The target is an acylphosphatase, with the sequence: MKTRLHAYISGRVQGVAFRFFAQHEARVLGLTGWVSNLYDGRVEVVAEGEREQLEQFLAELKKGPRLARVEKVEITWEEFRDEFLEFSVEYSGY

The starting binder is an antibody Fv: VH: QVQLVQSGAEVKKPGSSVKVSCKASGYTFTDYGISWVRQAPGQGLEYLGYIFAEYGFKNYNDKFKGRVTITADKSTSTAYMELSSLRSEDTAVYYCARSNPDDLDSALAVWGQGTMVTVSS VL: DVVMTQSPLSLPVTLGQPASISCRSSQSLLRSLGNDYLYWFQQRPGQSPRRLIYKASDRDSGVPDRFSGSGSGTDFTLKISRVEAEDVGVYYCMQYVQDKYTFGQGTKLEIK

Computed backbone of the complex, before any changes:
Amino acid sequence: MKTRLHAYISGRVQGVAFRFFAQHEARVLGLTGWVSNLYDGRVEVVAEGEREQLEQFLAELKKGPRLARVEKVEITWEEFRDEFLEFSVEYSGY
Amino acid sequence: QVQLVQSGAEVKKPGSSVKVSCKASGYTFTDYGISWVRQAPGQGLEYLGYIFAEYGFKNYNDKFKGRVTITADKSTSTAYMELSSLRSEDTAVYYCARSNPDDLDSALAVWGQGTMVTVSS
Amino acid sequence: DVVMTQSPLSLPVTLGQPASISCRSSQSLLRSLGNDYLYWFQQRPGQSPRRLIYKASDRDSGVPDRFSGSGSGTDFTLKISRVEAEDVGVYYCMQYVQDKYTFGQGTKLEIK
């Protein structure tokens, strides 16, 4: 069953290649969506795909890449919209 | 010590391609990205793009879209930049530099020695 | 795209005197936690660029304390308190916002 994961990741998560890590993991799991650095220091992720694959993705986000320290992951499960063609790294302009 | 060693000078004809290598040592290659910057004779610095080899993430300066390809070989700790459809204005010194776009402190802190590419008929 | 504008482009200086180089960005470089994504590089004749300053004001290891960076947002300055012969070269500011590096035009510092 397809759904949407919306996550906010806090900690030492910017400047540690988190967005590149997330894109890699999402592509391996066949997920679409995006990841972005937020002005407040968090990483924001939206991913769509099968619930089982999104659960695995969430587990990876909670670990983070080697140099990260993930302190908190806030999530919301949302309605699948088939909104994305790939999983992209997005830039958030301030 | 951290080092980036680039391939030697190249002389090319217009319309051809050049591929410059950048071999990294003294650190864990997959922890950082490699950026490419060029400098035409008597001119300033110009960013071309970068690669983060561990995850295959790439970013290119739109100015060079379609002409620049950046790759990496994790097994040899080597990054490559290929520029196609060469023109005389592509004559420049090409530099690699270690970077991590997500890390304010590491951006372009270490540079290779440069590779002169001359495009002439 | 962010445009970086340096001033002056040519800077003749007497040995032992101060030097000041201005850099202006077309967009604010100020990011979360109060950090500016602004960098300064020195390129001595015949050499690769060398980073001097990161985050607008933080000096790299091994960079003499006569070099200082200041400014925030869109206006930044590199100062050399007492110019030495080894300071001859071209100085570049650079921004890193939106996953792109763009450089200023460069300022050529020469000894009069």

Residues are numbered sequentially along each chain, and antibody positions are labelled heavy or light. All structures and binding effects here come from computation rather than experiment.

The site centres on target F20, a helix residue surrounded by heavy Y50, F52, Y55 and F57 of CDR-H2. CDR-H3 lies against the target loop containing G15 and A17. Heavy D102 and light D99 form salt bridges with target R19, heavy D31 pairs with target R66, and the light chain reaches target Y91 and Y94. The starting Fv is the first running best.

## Design 1: heavy P101S and D102Q

In CDR-H3, heavy P101 rests against target F20. Heavy D102 touches target G15 and A17, makes a backbone hydrogen bond with G15 and pairs with R19. With both swapped, predicted binding is reduced, and the starting Fv is kept.

No reliable pose emerges. Losing proline's rigidity or aspartate's charge could each be responsible.

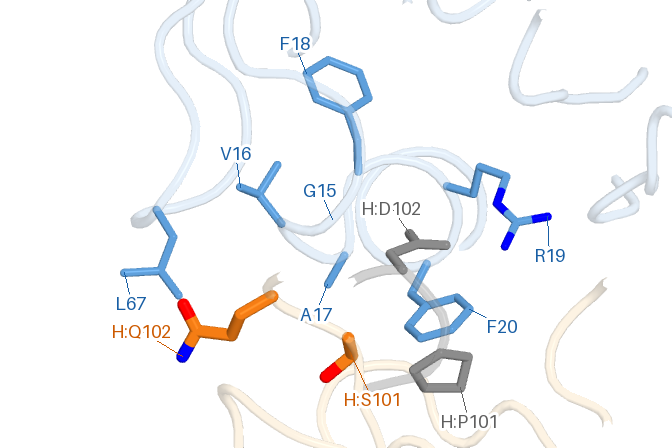
Heavy P101S and D102Q are laid onto the earlier pose near target G15, R19 and F20, with old side chains gray, new ones orange and target residues blue. The close-ups each come from a single predicted structure, whose polar contacts are dashed; some don't hold up in repeat predictions, and the text doesn't count them.

## Design 2: light D36Y and V97F

Neither light D36 in CDR-L1 nor light V97 in CDR-L3 has a steady target contact. Making both aromatic brings a large predicted gain, and this design becomes the running best.

Light F97 now lies against target Y94, while light Y36 finds no lasting partner. Hydrogen bonds appear from heavy D102 to target N37, from light S32 to target Q14, and between the backbones of light L33 and target Y39. The larger rings may settle the surrounding loops, though neither swap can be credited alone.

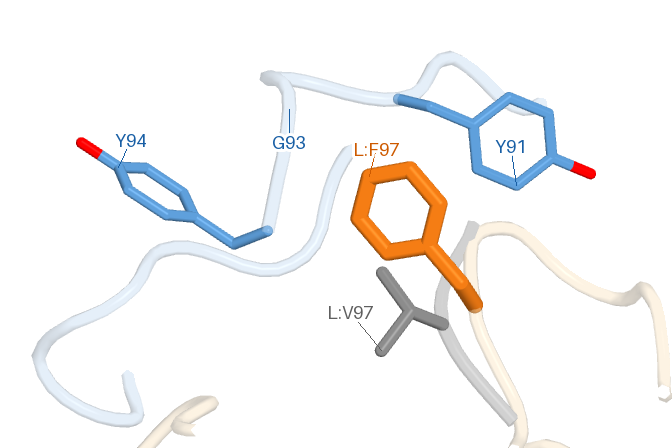
Light V97F is shown with target Y91, G93 and Y94.

## Design 3: heavy F52Y and light R31S

Heavy F52 contacts target A17 and F20, and light R31 in CDR-L1 leans on target Y94. Predicted affinity decreases sharply, so both swaps are dropped.

The variant cannot be placed with confidence. A hydroxyl may suit the nonpolar patch poorly, or serine may be too short to stand in for arginine.

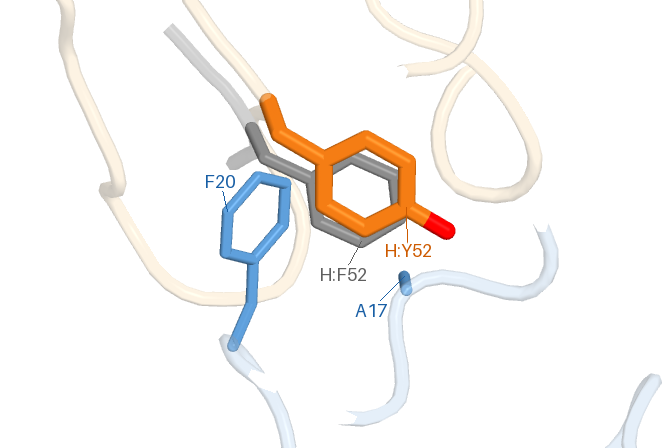
Heavy F52Y is shown beside target A17 and F20.

## Design 4: heavy Y55R and light S32T

Heavy Y55 lies across target F20, F21 and H24, while light S32 hydrogen-bonds to target Q14 and touches Y39. The result is a large predicted loss.

The binding geometry is uncertain. Arginine brings charge to an aromatic surface, and threonine's methyl group could crowd the serine site, but their effects cannot be separated.

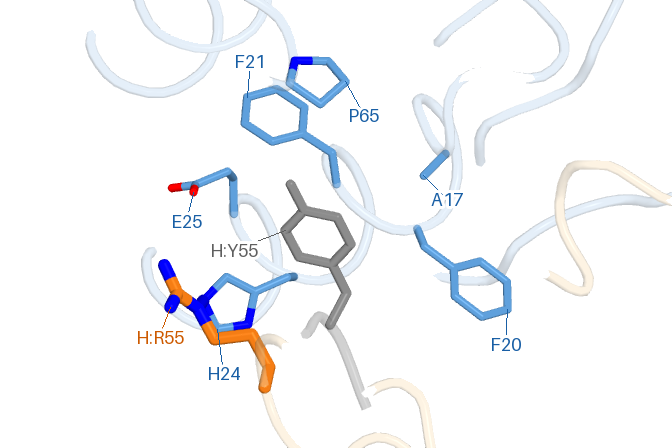
Heavy Y55R appears with target F20, F21, H24 and P65.

## Design 5: light Q98E

Light Q98 in CDR-L3 sits against target Y91. Predicted binding is greatly reduced by this swap, leaving design 2 as the running best.

There is no dependable pose to inspect. Since glutamate has nearly the shape of glutamine, its charge is the likely problem, perhaps because light D99 next door is already acidic.

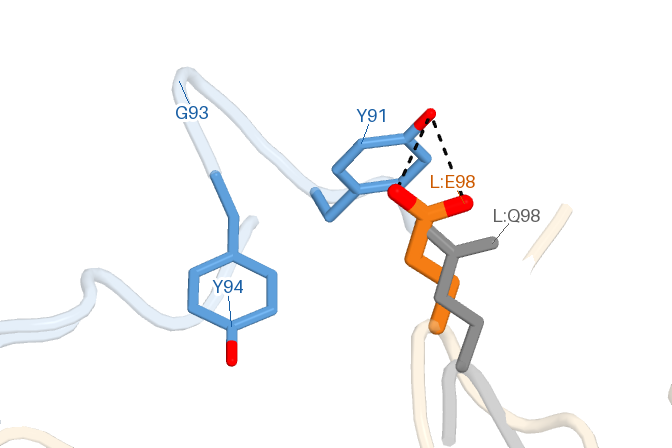
Light Q98E is drawn with target Y91, G93 and Y94.

## Design 6: heavy D105E

Heavy D105 in CDR-H3 makes no persistent contact with the target. Lengthening it by a methylene group strongly increases predicted affinity, and the swap joins light D36Y and V97F in the running best.

Heavy E105 has no steady target partner either, so direct contacts do not explain the gain. An effect on loop shape is possible.

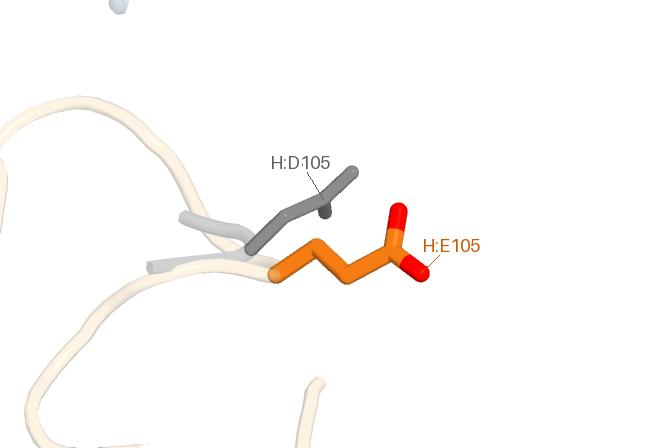
Heavy D105E is shown with no target residue near enough to draw.

## Design 7: heavy F57Y

Heavy F57 in CDR-H2 touches target F20 and V89. With tyrosine here, predicted binding is essentially unchanged, and the running best keeps phenylalanine.

The new ring holds the same partners, and light S32 gains a hydrogen bond to the backbone of target L38. The site appears to accept the hydroxyl without benefiting from it.

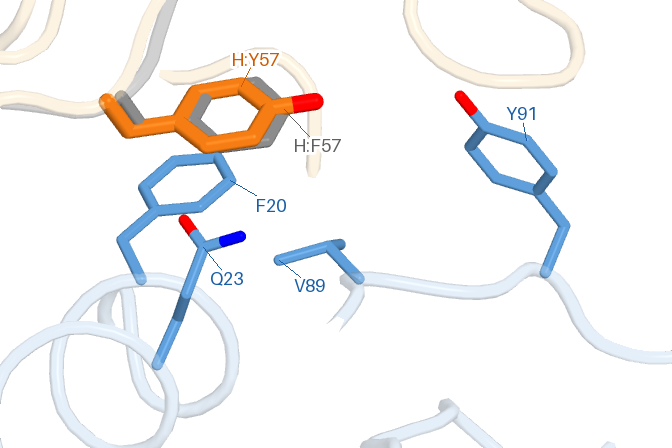
Heavy F57Y is shown among target F20, Q23, V89 and Y91.

## Design 8: heavy F57Y and N59G

The same swap beside target F20 and V89 is now combined with one at heavy N59, which only grazes target Y91. The modelled interface deteriorates markedly.

Heavy Y57 contacts target F20 and Q23, heavy G59 has no steady contact, and light D99 loses its packing against target Y91. Because F57Y alone is neutral, glycine is the likely cause, at least in this pairing, perhaps by loosening the backbone.

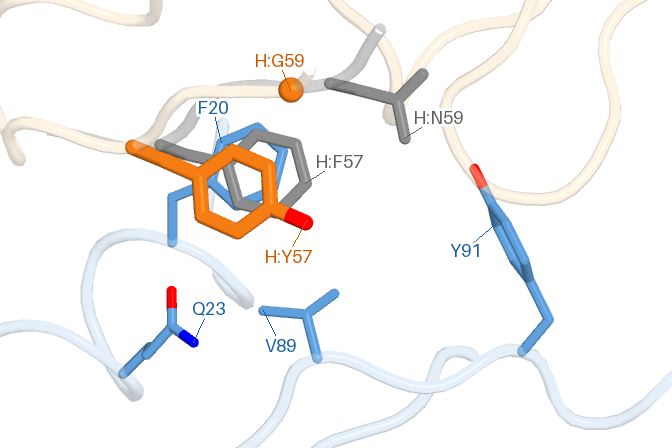
Heavy F57Y and N59G appear with target F20, Q23, V89 and Y91.

## Design 9: heavy F57I

A branched aliphatic side chain replaces the ring that spans target F20 and V89. This swap is expected to reduce affinity substantially.

Heavy I57 reaches only target F20. Heavy Y55 also leaves target P65, and light D99 loses its salt bridge with target R19. As tyrosine is tolerated, this position seems to need the reach and flat face of a ring.

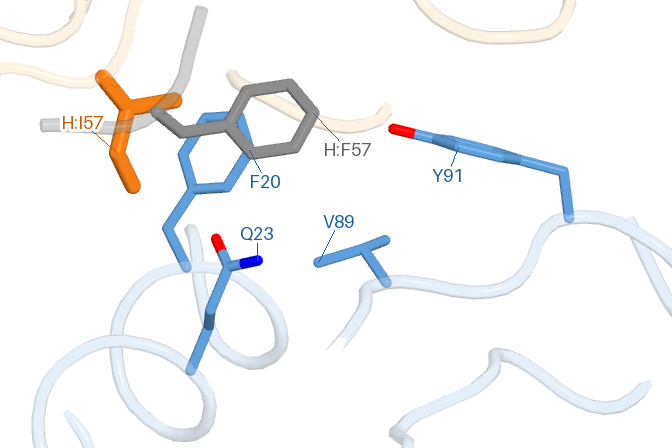
Heavy F57I is drawn beside target F20, Q23, V89 and Y91.

## Design 10: heavy D102T

In the running best, heavy D102 touches target G15, pairs with R19 and hydrogen-bonds to N37. Threonine produces a large predicted loss.

No trustworthy pose is found. A neutral, branched side chain cannot form the salt bridge and probably fits this polar site poorly.

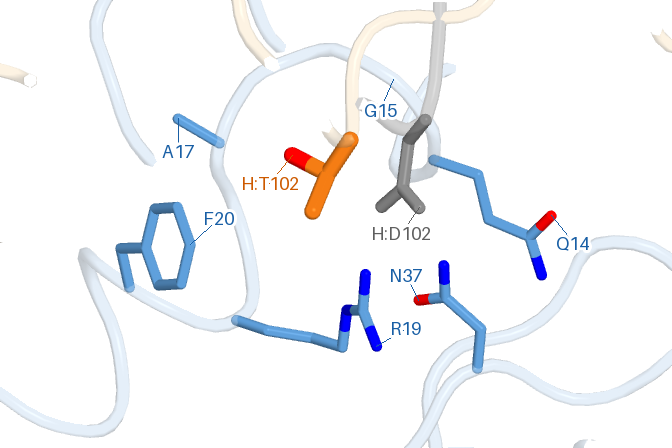
Heavy D102T is shown near target G15, R19 and N37.

## Design 11: heavy D31Y

Heavy D31 in CDR-H1 forms a salt bridge with target R66 and rests on L67. Predicted affinity falls steeply with the swap.

Heavy Y31 still touches target L67, but the salt bridge is gone, the pose shifts and light L33 parts from target D40. The charge pair probably helps orient the whole Fv.

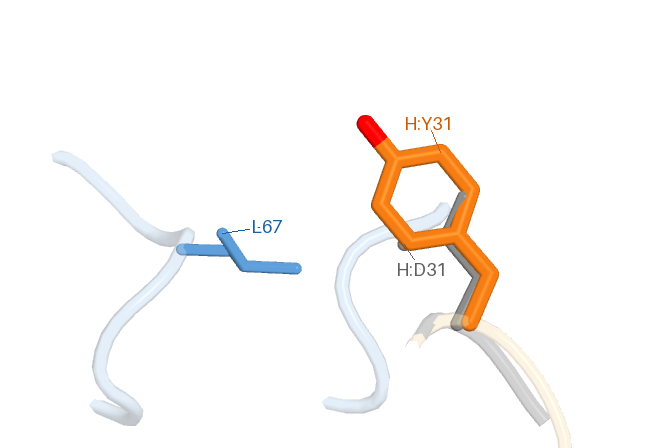
Heavy D31Y appears beside target L67, with the old binder laid onto the new pose.

## Design 12: heavy D102E and D103F

Both aspartates touch target G15, and heavy D102 also engages target R19 and N37. Together, the swaps greatly reduce predicted binding.

Heavy E102 keeps those interactions and adds packing and a backbone hydrogen bond, while heavy F103 still touches target G15. However, heavy Y55 loses target P65 and heavy F57 loses target V89. Extra bulk from either swap may displace CDR-H2, so a richer set of local contacts can mislead.

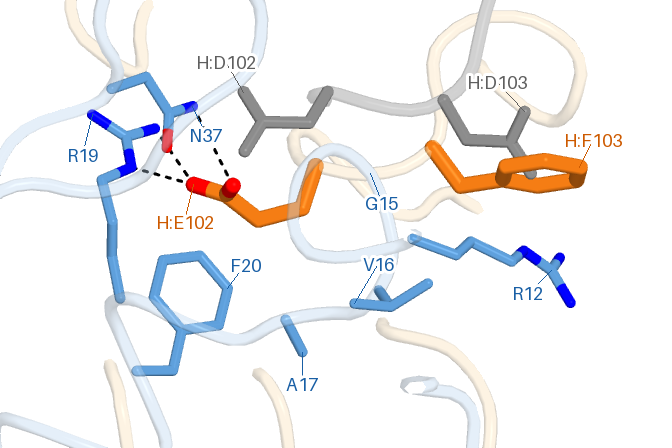
Heavy D102E and D103F are shown with target G15, A17, R19, F20 and N37.

## Design 13: light R31D

In the running best, light R31 merely brushes target Y39. Reversing its charge makes the modelled interface deteriorate severely.

Light D31 has no steady contact. Light S32 loses its hydrogen bond to target Q14, and light L33 loses its backbone bond to target Y39 and its contact with G41. The arginine may therefore support the loop that positions these neighbours.

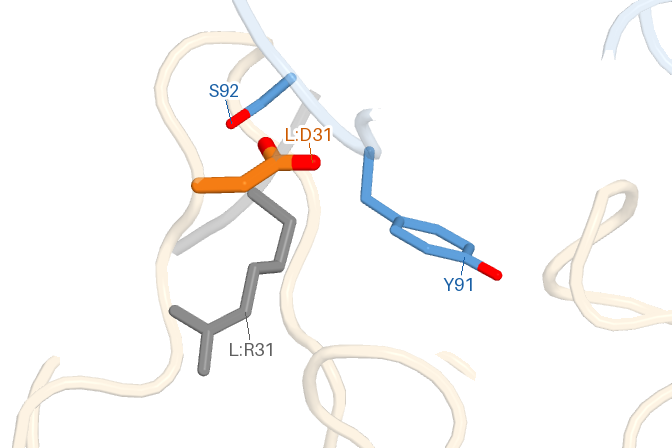
Light R31D is drawn near target Y91 and S92, with the old binder laid onto the new pose.

## Design 14: heavy F52Y and A53S

Heavy F52 lies against target A17 and F20, whereas heavy A53 has no regular target partner. Adding a hydroxyl to each gives a large predicted loss.

Heavy Y52 keeps the ring's contacts and heavy S53 gains none. Heavy Y55 leaves target P65, while light S32 and Q98 pick up target Y94. CDR-H2 may be subtly rearranged, but the contacts do not show which swap is at fault.

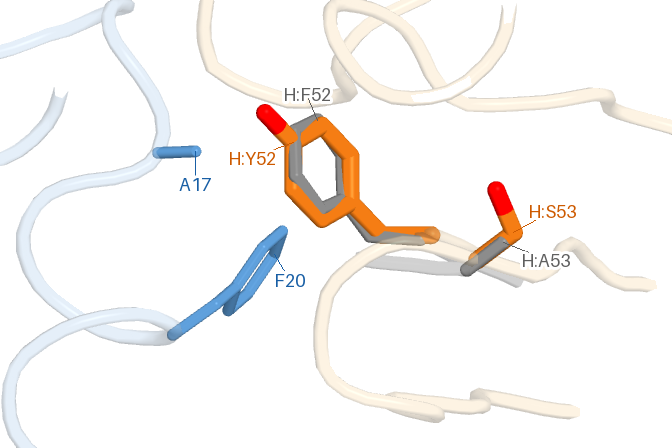
Heavy F52Y and A53S appear beside target A17 and F20.

## Design 15: light R31H and L33I

Light R31 skims target Y39, while light L33 bonds to the Y39 backbone and touches target D40 and G41. Predicted affinity decreases greatly.

Light H31 keeps the glancing contact. Light I33 retains the backbone bond and target D40 but loses G41, and the bond from light S32 to target Q14 disappears. Either swap could disturb the close fit of CDR-L1.

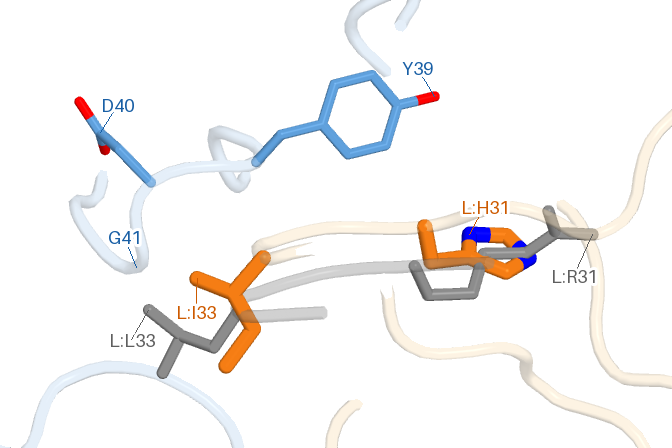
Light R31H and L33I are shown with target Y39, D40 and G41.

## Design 16: heavy N100D and light S32I

Heavy N100 in CDR-H3 hydrogen-bonds to the backbone of target G15, and light S32 engages target Q14 and Y39. These swaps are expected to reduce affinity sharply.

Neither new residue holds a contact, the pose moves, and light L33 lets go of target Y39, D40 and G41. Each swap removes a side-chain hydrogen-bond donor, which may explain the slippage.

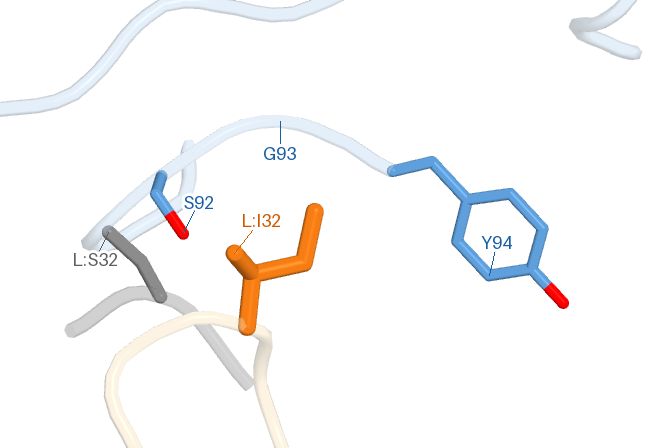
Light S32I appears near target S92, G93 and Y94, with the old binder laid onto the new pose.

## Design 17: heavy F52I and light S32G

These swaps remove the ring that meets target A17 and F20 and the hydroxyl of the serine that meets target Q14 and Y39. Predicted binding is much reduced.

Heavy I52 touches only target F20, and light G32 scarcely reaches target Y39. Heavy Y50 and Y55 lose target F20 and P65, respectively. The smaller side chains probably leave gaps, though their shares of the loss are unknown.

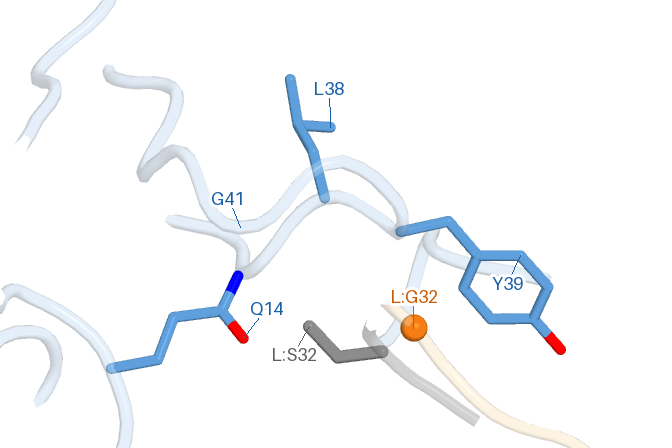
Light S32G is drawn with target Q14, L38, Y39 and G41.

## Design 18: heavy G56D and light L33N

Heavy G56 in CDR-H2 has no steady target contact, while light L33 lies along target Y39, D40 and G41. The pair gives a predicted loss and is not kept.

Neither new residue holds on to the target. Heavy D103 loses target G15, and light S32 loses its bond to target Q14. Leucine's shape may be needed to seat CDR-L1, or replacing glycine may strain CDR-H2.

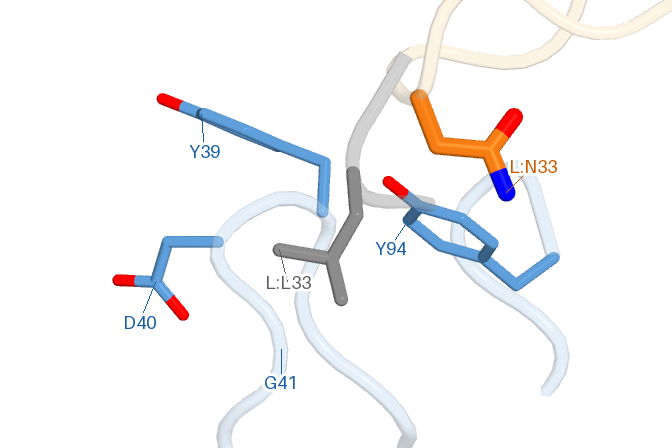
Light L33N is shown near target Y39, D40, G41 and Y94.

## What the target wants

The best overall is design 6, which carries light D36Y, light V97F and heavy D105E. Its interface is modelled with confidence, and its predicted binding is greatly improved over the start.

Its sequence is: VH: QVQLVQSGAEVKKPGSSVKVSCKASGYTFTDYGISWVRQAPGQGLEYLGYIFAEYGFKNYNDKFKGRVTITADKSTSTAYMELSSLRSEDTAVYYCARSNPDDLESALAVWGQGTMVTVSS VL: DVVMTQSPLSLPVTLGQPASISCRSSQSLLRSLGNYYLYWFQQRPGQSPRRLIYKASDRDSGVPDRFSGSGSGTDFTLKISRVEAEDVGVYYCMQYFQDKYTFGQGTKLEIK

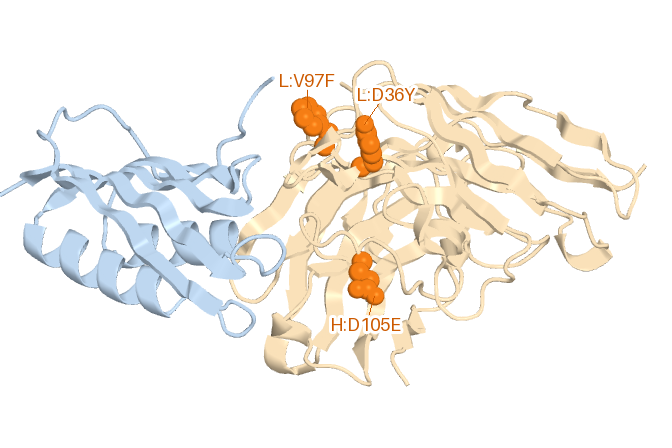
The final complex is shown with the target pale blue, the binder pale orange and the side chains that differ from the start as orange spheres.

The predictions favor an aromatic cluster of heavy Y50, F52, Y55 and F57 around target F20, with tyrosine also acceptable at heavy 57. They favor aspartates facing the target's arginines: heavy D102 and light D99 at R19, and heavy D31 at R66. Neutral polar residues suit the other sites, with heavy N100 at the target G15 backbone, light S32 at target Q14 and light Q98 at target Y91. Light L33 fits along target Y39 to G41, apparently supported by light R31.

The predicted gains come from swaps at positions that initially have no steady target contact. At the established interface, the predictions argue against replacing rings with aliphatic side chains, removing salt bridges, enlarging heavy 102 and 103 together, or placing an acid at light 31 or 98. Even residues with only a glancing contact, such as heavy N59, appear worth preserving.